# Designing a minibinder for a bacterial histidine phosphatase

How can a small protein hold on to a surface that is partly charged, partly oily and largely made of loops? This site on a bacterial histidine phosphatase family protein sets arginines and histidines near aromatic rings and exposed backbone, and any polar group stripped of water needs a new partner. Every structure and outcome here is a computed prediction, untested by experiment.

The target sequence: MSTSQPQPAHGMIRPLRSVILLRHGQHNAAAPNQLGGLTELGKKQASVTAERLKDESIDRIVASEYRRARQTADAVASHHPSITIETDADICECVPSVPPGQEVFYPEGVKASQTAECREHLDRAYSRYFESDNEGTTLLVCHGNVIRYLLCRVLAVRLDAWARFDIHNCGICRVSSKTYLGTQVTGLNDVGHLPPALLTYG

The starting binder, 73 residues long: MSEEEERRRAALKEELLAQVEETEISPARRRWDRVVVRRLVKVPSLSVEEAAFAWEHFVERNGDSYFEVDEDE

Predicted starting complex, target first:
Amino acid sequence: MSTSQPQPAHGMIRPLRSVILLRHGQHNAAAPNQLGGLTELGKKQASVTAERLKDESIDRIVASEYRRARQTADAVASHHPSITIETDADICECVPSVPPGQEVFYPEGVKASQTAECREHLDRAYSRYFESDNEGTTLLVCHGNVIRYLLCRVLAVRLDAWARFDIHNCGICRVSSKTYLGTQVTGLNDVGHLPPALLTYG
Amino acid sequence: MSEEEERRRAALKEELLAQVEETEISPARRRWDRVVVRRLVKVPSLSVEEAAFAWEHFVERNGDSYFEVDEDE
Repeated sequence: MSTSQPQPAHGMIRPLRSVILLRHGQHNAAAPNQLGGLTELGKKQASVTAERLKDESIDRIVASEYRRARQTADAVASHHPSITIETDADICECVPSVPPGQEVFYPEGVKASQTAECREHLDRAYSRYFESDNEGTTLLVCHGNVIRYLLCRVLAVRLDAWARFDIHNCGICRVSSKTYLGTQVTGLNDVGHLPPALLTYG
Repeated sequence: MSEEEERRRAALKEELLAQVEETEISPARRRWDRVVVRRLVKVPSLSVEEAAFAWEHFVERNGDSYFEVDEDE
């Protein structure tokens, strides 16, 4: 990392680790789930977001294997030509739990084994991106449930609270580690780069 | 439930199922949405207006999270 570091209390430089979590742009719901790409509006969202992130010092870009996430990551990566996008199946969308009081929205076909598998791979992703000793900034391009579950892990709140907040298409969340403050969520659903006409949840 | 309430819930169900069939969405999302509509119109603690509102919120919010499901009928 070539950027200036915060001045530590005893003159020692401390590494900064950060994760940017980006939800993909609006996608074509008519295609099979993994294959649905960005709509024309989703491409505009991704382009505006790529412009917002062009001056970020990003060291890694990791995307879900889903087409909509890869397309969003491609837009950001166009401003970071030295970065090869990695993919990670452990940040693909899933339902980590059926939220209490919302059972009507989760048909009985969402089985306990499926939610357990969801939590297992998201916990692997948490270990990989939030508990490593690596320095620098990782951009994770993924999905609404994934981001919300991971943020519940960061905040040490009940993990089934993931459905109690929401993330727009191309909404940006940020997690930073600092020597004196520990780990902090420094941005949650930041949509300041998106004009009202581009604000969607779909 | 009164006869009028039953008619209103049946009308809402028919309207929402027609919407589900006409929307360009994947077969998996369509199956999921049908089940949600059928269950939502039967929730006795929700008025017809509340069920319609909950449906609109659900559709807007859950674009990403569909799985293969069997219908609950």

Each mutant is built on and compared with the template, the best design so far.

## The binder's loops

Is predicted binding enhanced by E24L, R61N, F67W and D72E? No, it is greatly diminished. The binder's Phe67 lies against the target's Cys94 and Val95, where tryptophan may be too bulky. The mutant has no reliable pose, however, and any of the four mutations could be responsible.

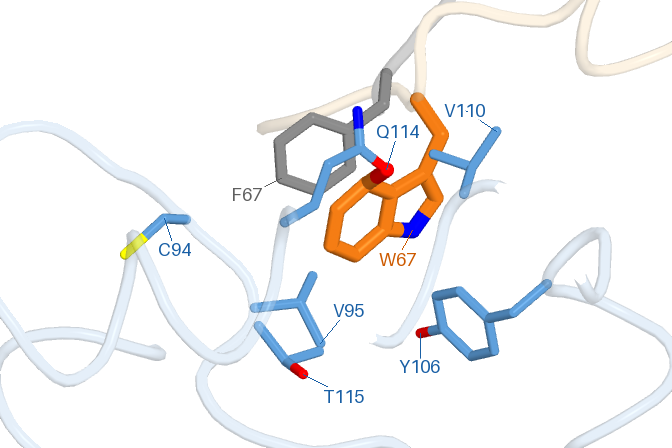
F67W near the target's Cys94 and Val95, with the old side chain gray, the new one orange and target residues blue. Only one of the repeated predictions is pictured each time, with dashes for its possible hydrogen bonds; a bond that most other predictions lack is treated as absent in the text.

Do S26A, L40V, D64T and D72R bring about stronger binding? No, modelled binding weakens sharply, leaving no dependable pose. The binder's Asp64 forms salt bridges with the target's Arg23 and Arg68 and a hydrogen bond to His24. Neutral threonine cannot supply that charge, a plausible cause among several.

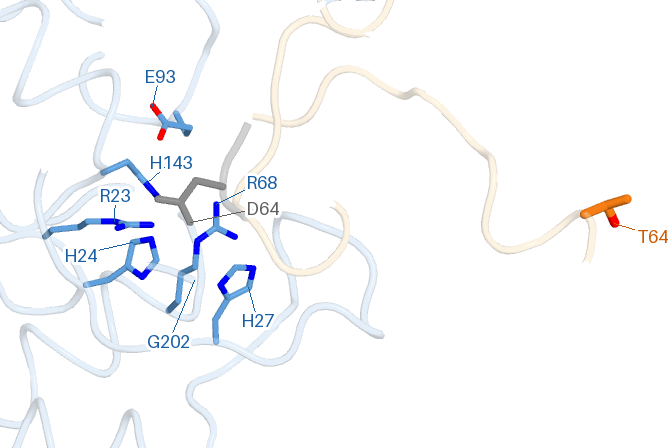
D64T near the target's Arg23, His24 and Arg68.

Would a mutant carrying S26M and N62W lose grip on the target? Yes, its predicted grip would loosen greatly. The binder's Ser26 pairs backbone to backbone with the target's Ala29, while its Asn62 has no steady partner. Larger side chains may crowd these loops, though the pose is too uncertain to tell.

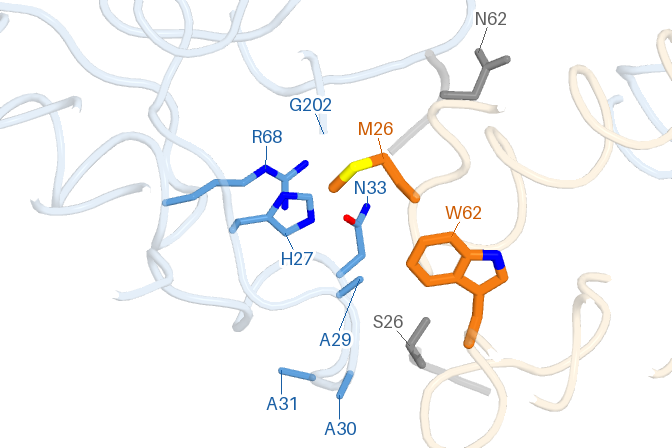
S26M and N62W near the target's His27, Ala29 and Arg68.

## Around the target's Ala29 and Phe105

Do E24D and A54K sacrifice binding strength? No, predicted strength improves. Binder residue 24 still only grazes the target's Ala29 and Ala30. In the binder's third helix, Lys54 now rests against the target's Phe105, which alanine hardly reached. Lysine's long hydrocarbon stem may suit that ring, although neither mutation is tested alone. Both enter the template.

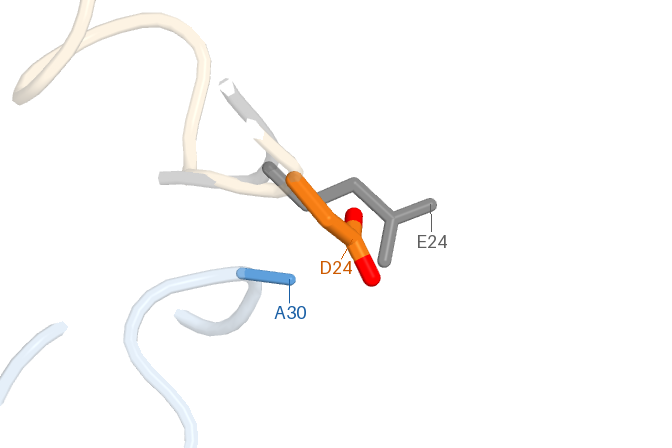
E24D beside the target's Ala30.

Are I25L, S26P, E60L and N62M likely to strengthen binding? No, they are predicted to weaken it severely, and no convincing pose emerges. Proline lacks an amide hydrogen and restricts the backbone, so it could disrupt the pairing of binder residue 26 with the target's Ala29.

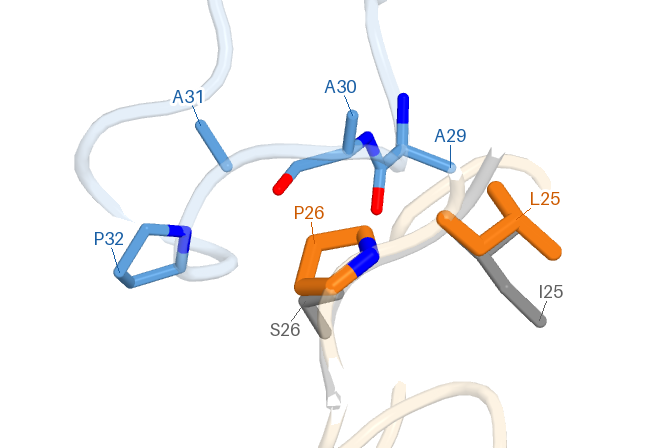
I25L and S26P near the target's Ala29 and Ala30.

Does the mutant with S26A and F67V show enhanced binding? Yes, in the prediction it does. The binder's Ala26 keeps the backbone bond to the target's Ala29, and its Val67 touches the target's Val95, Tyr106 and Val110, as phenylalanine does in the template. The pose shifts, and the binder's Arg39 gains a hydrogen bond to the backbone of the target's Val104. Smaller side chains may allow closer seating. Both mutations are kept, so S26A's earlier setback probably came from its companions.

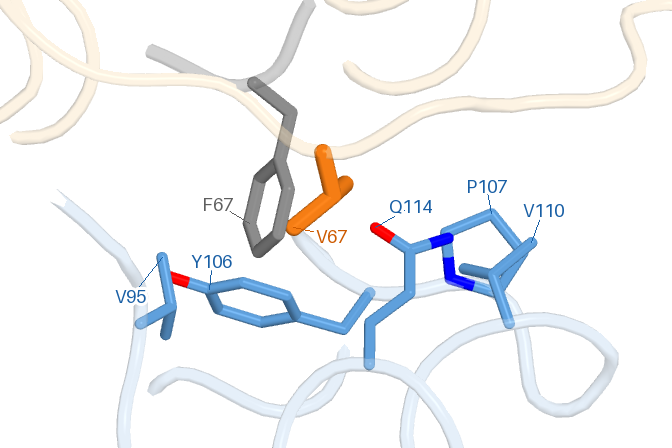
F67V among the target's Val95, Tyr106 and Val110.

Do E6R and E56A yield stronger binding than the template's? No, computed binding falls steeply and the pose becomes unreliable. Neither glutamate, in the binder's first and third helices, touches the target steadily, so the contacts do not explain this.

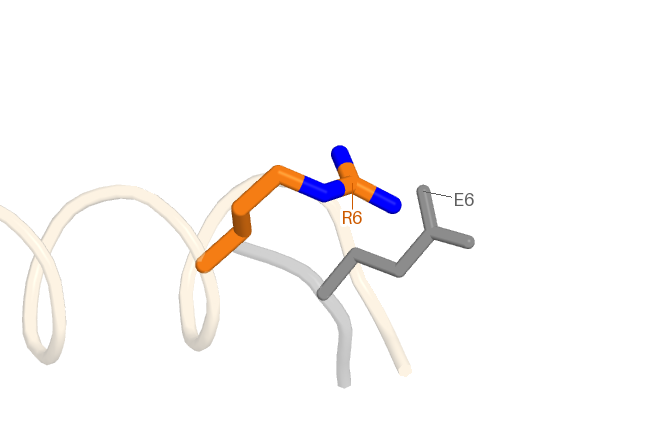
E6R, with no target residue close enough to be drawn.

Would I25F and E68Q cost the binder its grip? Yes, the modelled grip would loosen considerably. The binder's Phe25 settles against the target's Ala29, and binder residue 68 trades a backbone hydrogen bond with the target's Gln114 for contact with Cys94. As the pose shifts, the binder's Lys54 and His57 lose hydrogen bonds to the target's Gly101 and Gln102. The added packing apparently fails to compensate.

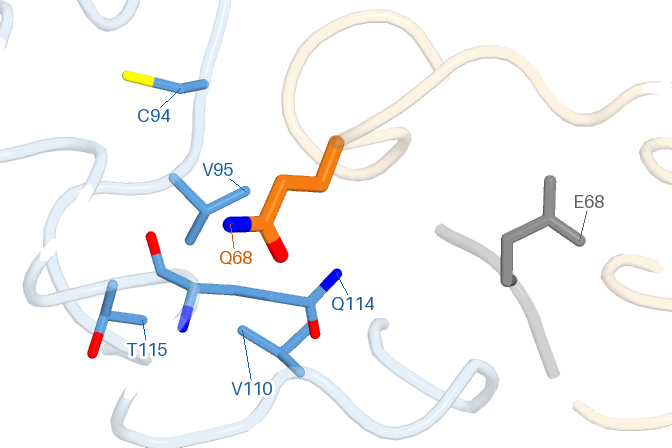
E68Q near the target's Cys94 and Gln114.

## The polar pocket and the loop at the target's Val104

Do R39A and D64S give up binding strength? Yes, much of the predicted strength goes, along with any clear pose. From the second helix, the binder's Arg39 hydrogen-bonds to the backbone of the target's Glu103, Val104 and Tyr106. Alanine cannot do that, and serine at binder position 64 cannot form a salt bridge with the target's Arg23. Either loss could matter.

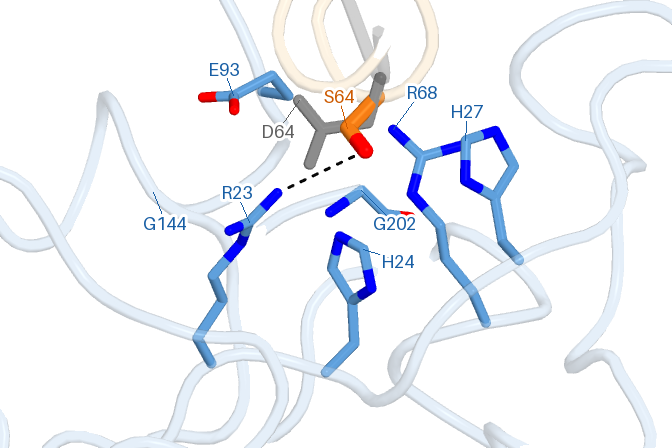
D64S near the target's Arg23, His24 and His27.

Are D64W and V67L likely to tighten binding? No, a far weaker complex is predicted. The binder's Trp64 finds no steady partner, abandoning the target's Arg23 and His24. In the shifted pose, its Leu67 leaves the hydrophobic patch and makes a backbone hydrogen bond to the target's Asn33. A large neutral ring seems ill suited to a pocket that receives a carboxylate.

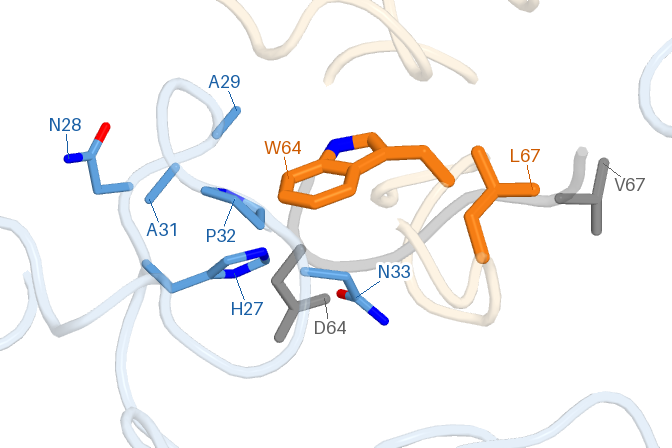
D64W and V67L near the target's His27 and Asn33.

Is binding enhanced by L40V and E68L? No, it is much diminished in the model, with no trustworthy pose. Valine may be too short to replace the binder's Leu40 against the target's Val104. The binder's Glu68 bonds to the target's Gln114 through the backbone, so leucine's effect there is harder to judge.

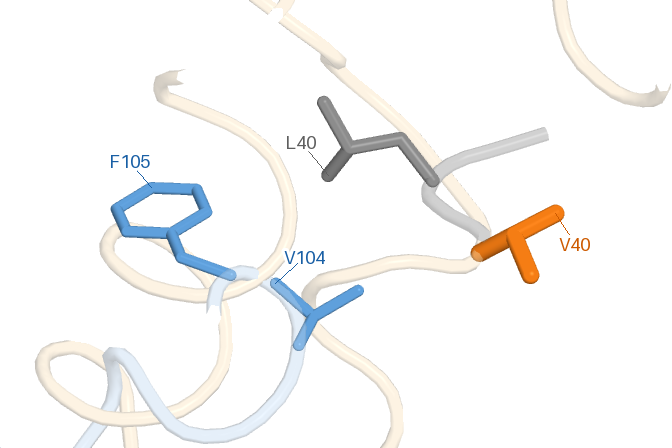
L40V beside the target's Val104 and Phe105.

Do D24S and R39A bring about stronger binding? No, predicted binding weakens drastically and the placement is uncertain. The binder's Asp24 merely rests on the target's Ala30, whereas its Arg39 offers both hydrogen bonds and packing against the target's Val104 and Pro107. This second setback with R39A points to the arginine without isolating it.

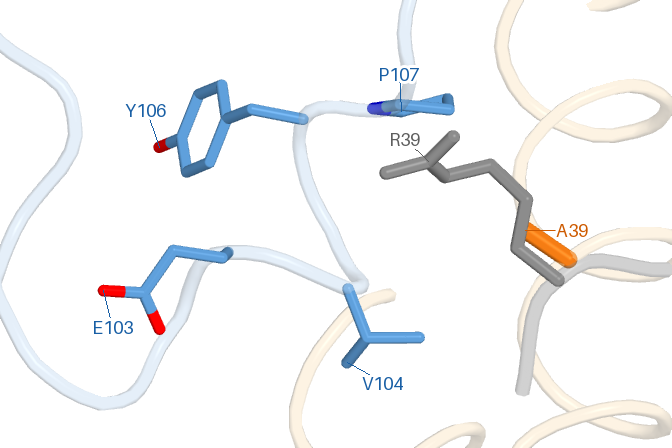
R39A near the target's Glu103, Val104, Tyr106 and Pro107.

## The binder's helices and tail

With I25Q, V35A, S65Y and V67P, would the binder lose grip? Yes, its computed grip would slacken greatly, with no settled pose. Alanine at binder position 35 offers less surface to the target's Pro107. Tyrosine and proline may also distort the binder's tail where it meets the target's Glu93 and Val95.

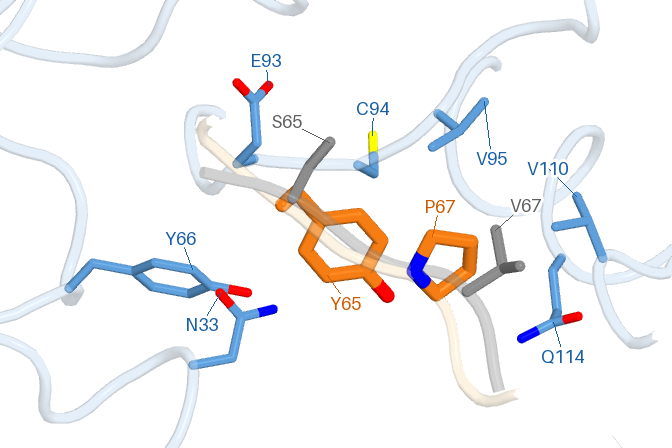
S65Y and V67P near the target's Glu93, Val95 and Val110.

Do V36L and N62Q sacrifice strength? Yes, heavily, according to a prediction that offers no credible pose. The binder's Val36 sits against the target's Phe105, and its Asn62 only brushes the target's Tyr106. Each mutation adds a carbon, perhaps where there is little room.

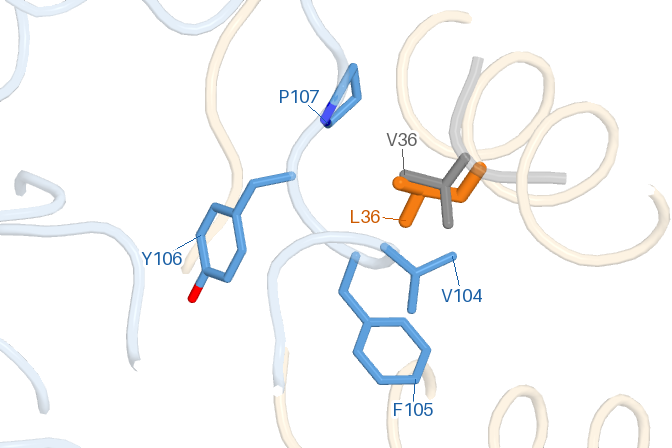
V36L beside the target's Phe105.

Are G63L, V67I, E68D and E73A likely to strengthen binding? No, they are expected to weaken it greatly. The binder's Ile67 touches the target's Gly109 and Val110 but gives up Val95 and Tyr106. Its Leu63 and Asp68 have no steady partners, and its Asp64 loses the hydrogen bond to the target's His24. Replacing flexible glycine may strain the neighbouring backbone.

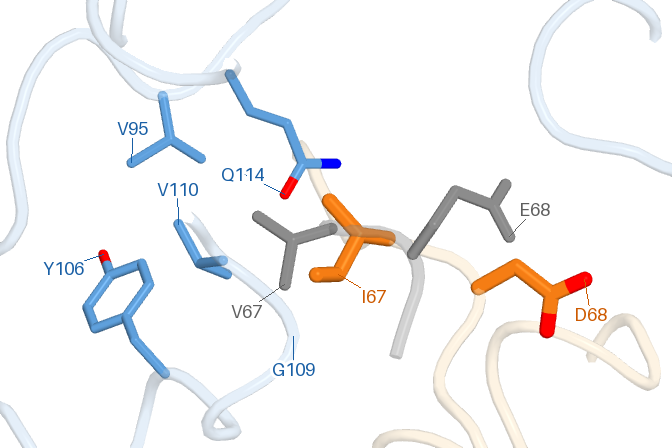
V67I and E68D near the target's Val95, Val110 and Gln114.

Is binding enhanced by W32I, K54E, F58M and S65I? No, modelled binding is sharply diminished and the pose is doubtful. The binder's Trp32 hydrogen-bonds to the backbone of the target's Phe105, while its Lys54 and Phe58 lie against that residue's ring. Isoleucine lacks tryptophan's donor, and glutamate cannot replace lysine's bond to the target's Gly101 backbone, so several losses may combine.

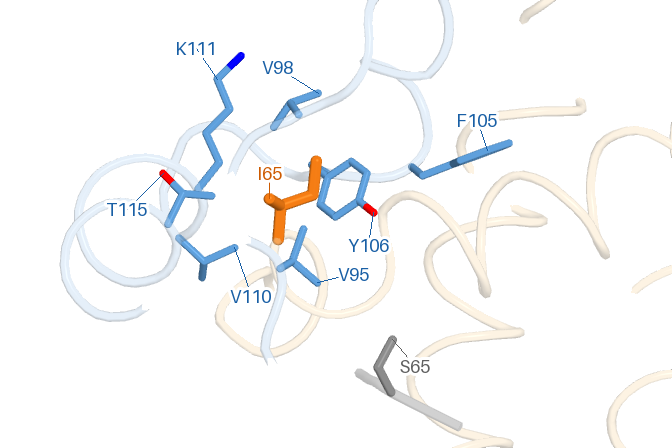
S65I with the target's Val95, Tyr106 and Val110.

Do D33L, V36A, E60A and Y66Q bring about stronger binding than the template's? Yes, stronger binding is predicted. The binder's Ala36 still touches the target's Phe105, and its Gln66 keeps tyrosine's contact with the target's Asn33. Binder positions 33 and 60 have no steady partners before or after. The binder's Val43 and Arg61 newly reach the target's Val104 and Tyr201, respectively, though its Val35 leaves the target's Pro107. A smaller residue 36 may let the helix settle closer, but the credit cannot be divided. All four mutations are kept.

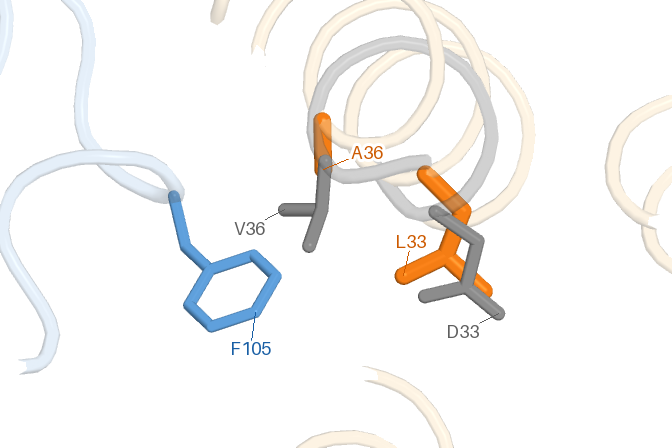
V36A and D33L, shown with the target's Phe105.

## The interface as a whole

Which design comes out best? It is this last mutant, carrying E24D, S26A, D33L, V36A, A54K, E60A, Y66Q and F67V. It is predicted to bind far better than the starting binder, with a confidently modelled interface.

Its sequence: MSEEEERRRAALKEELLAQVEETDIAPARRRWLRVAVRRLVKVPSLSVEEAAFKWEHFVARNGDSQVEVDEDE

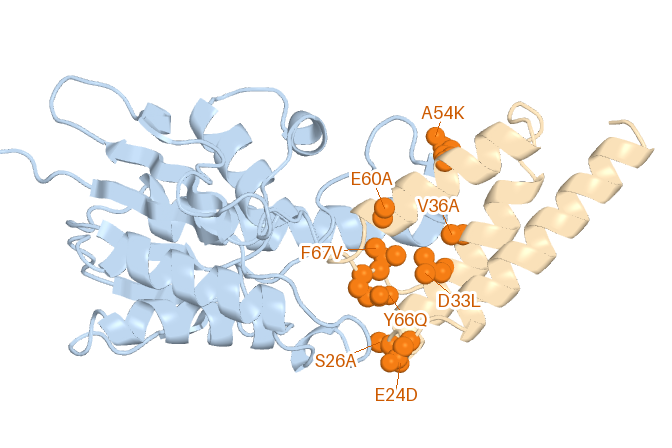
The final complex, with the target pale blue, the binder pale orange and side chains that differ from the start as orange spheres.

What does this target want from a binder? Because every mutant combines mutations, individual preferences are inferences. The predictions favor a carboxylate at binder position 64, facing the target's Arg23, His24 and His27, and an arginine at 39 to bond with the backbone from the target's Glu103 to Tyr106. Around the target's Val104, Phe105 and Tyr106, they favor the binder's Trp32, Leu40, Lys54 and Phe58, with a small residue at 36.

Small side chains also appear to suit binder position 26, whose backbone pairs with the target's Ala29, and position 67, where valine meets the target's Tyr106 and Val110. The predictions argue against removing the charges at binder positions 39 and 64, putting proline at 26 or 67, and adding bulk at 26, 36 or 62 through 65.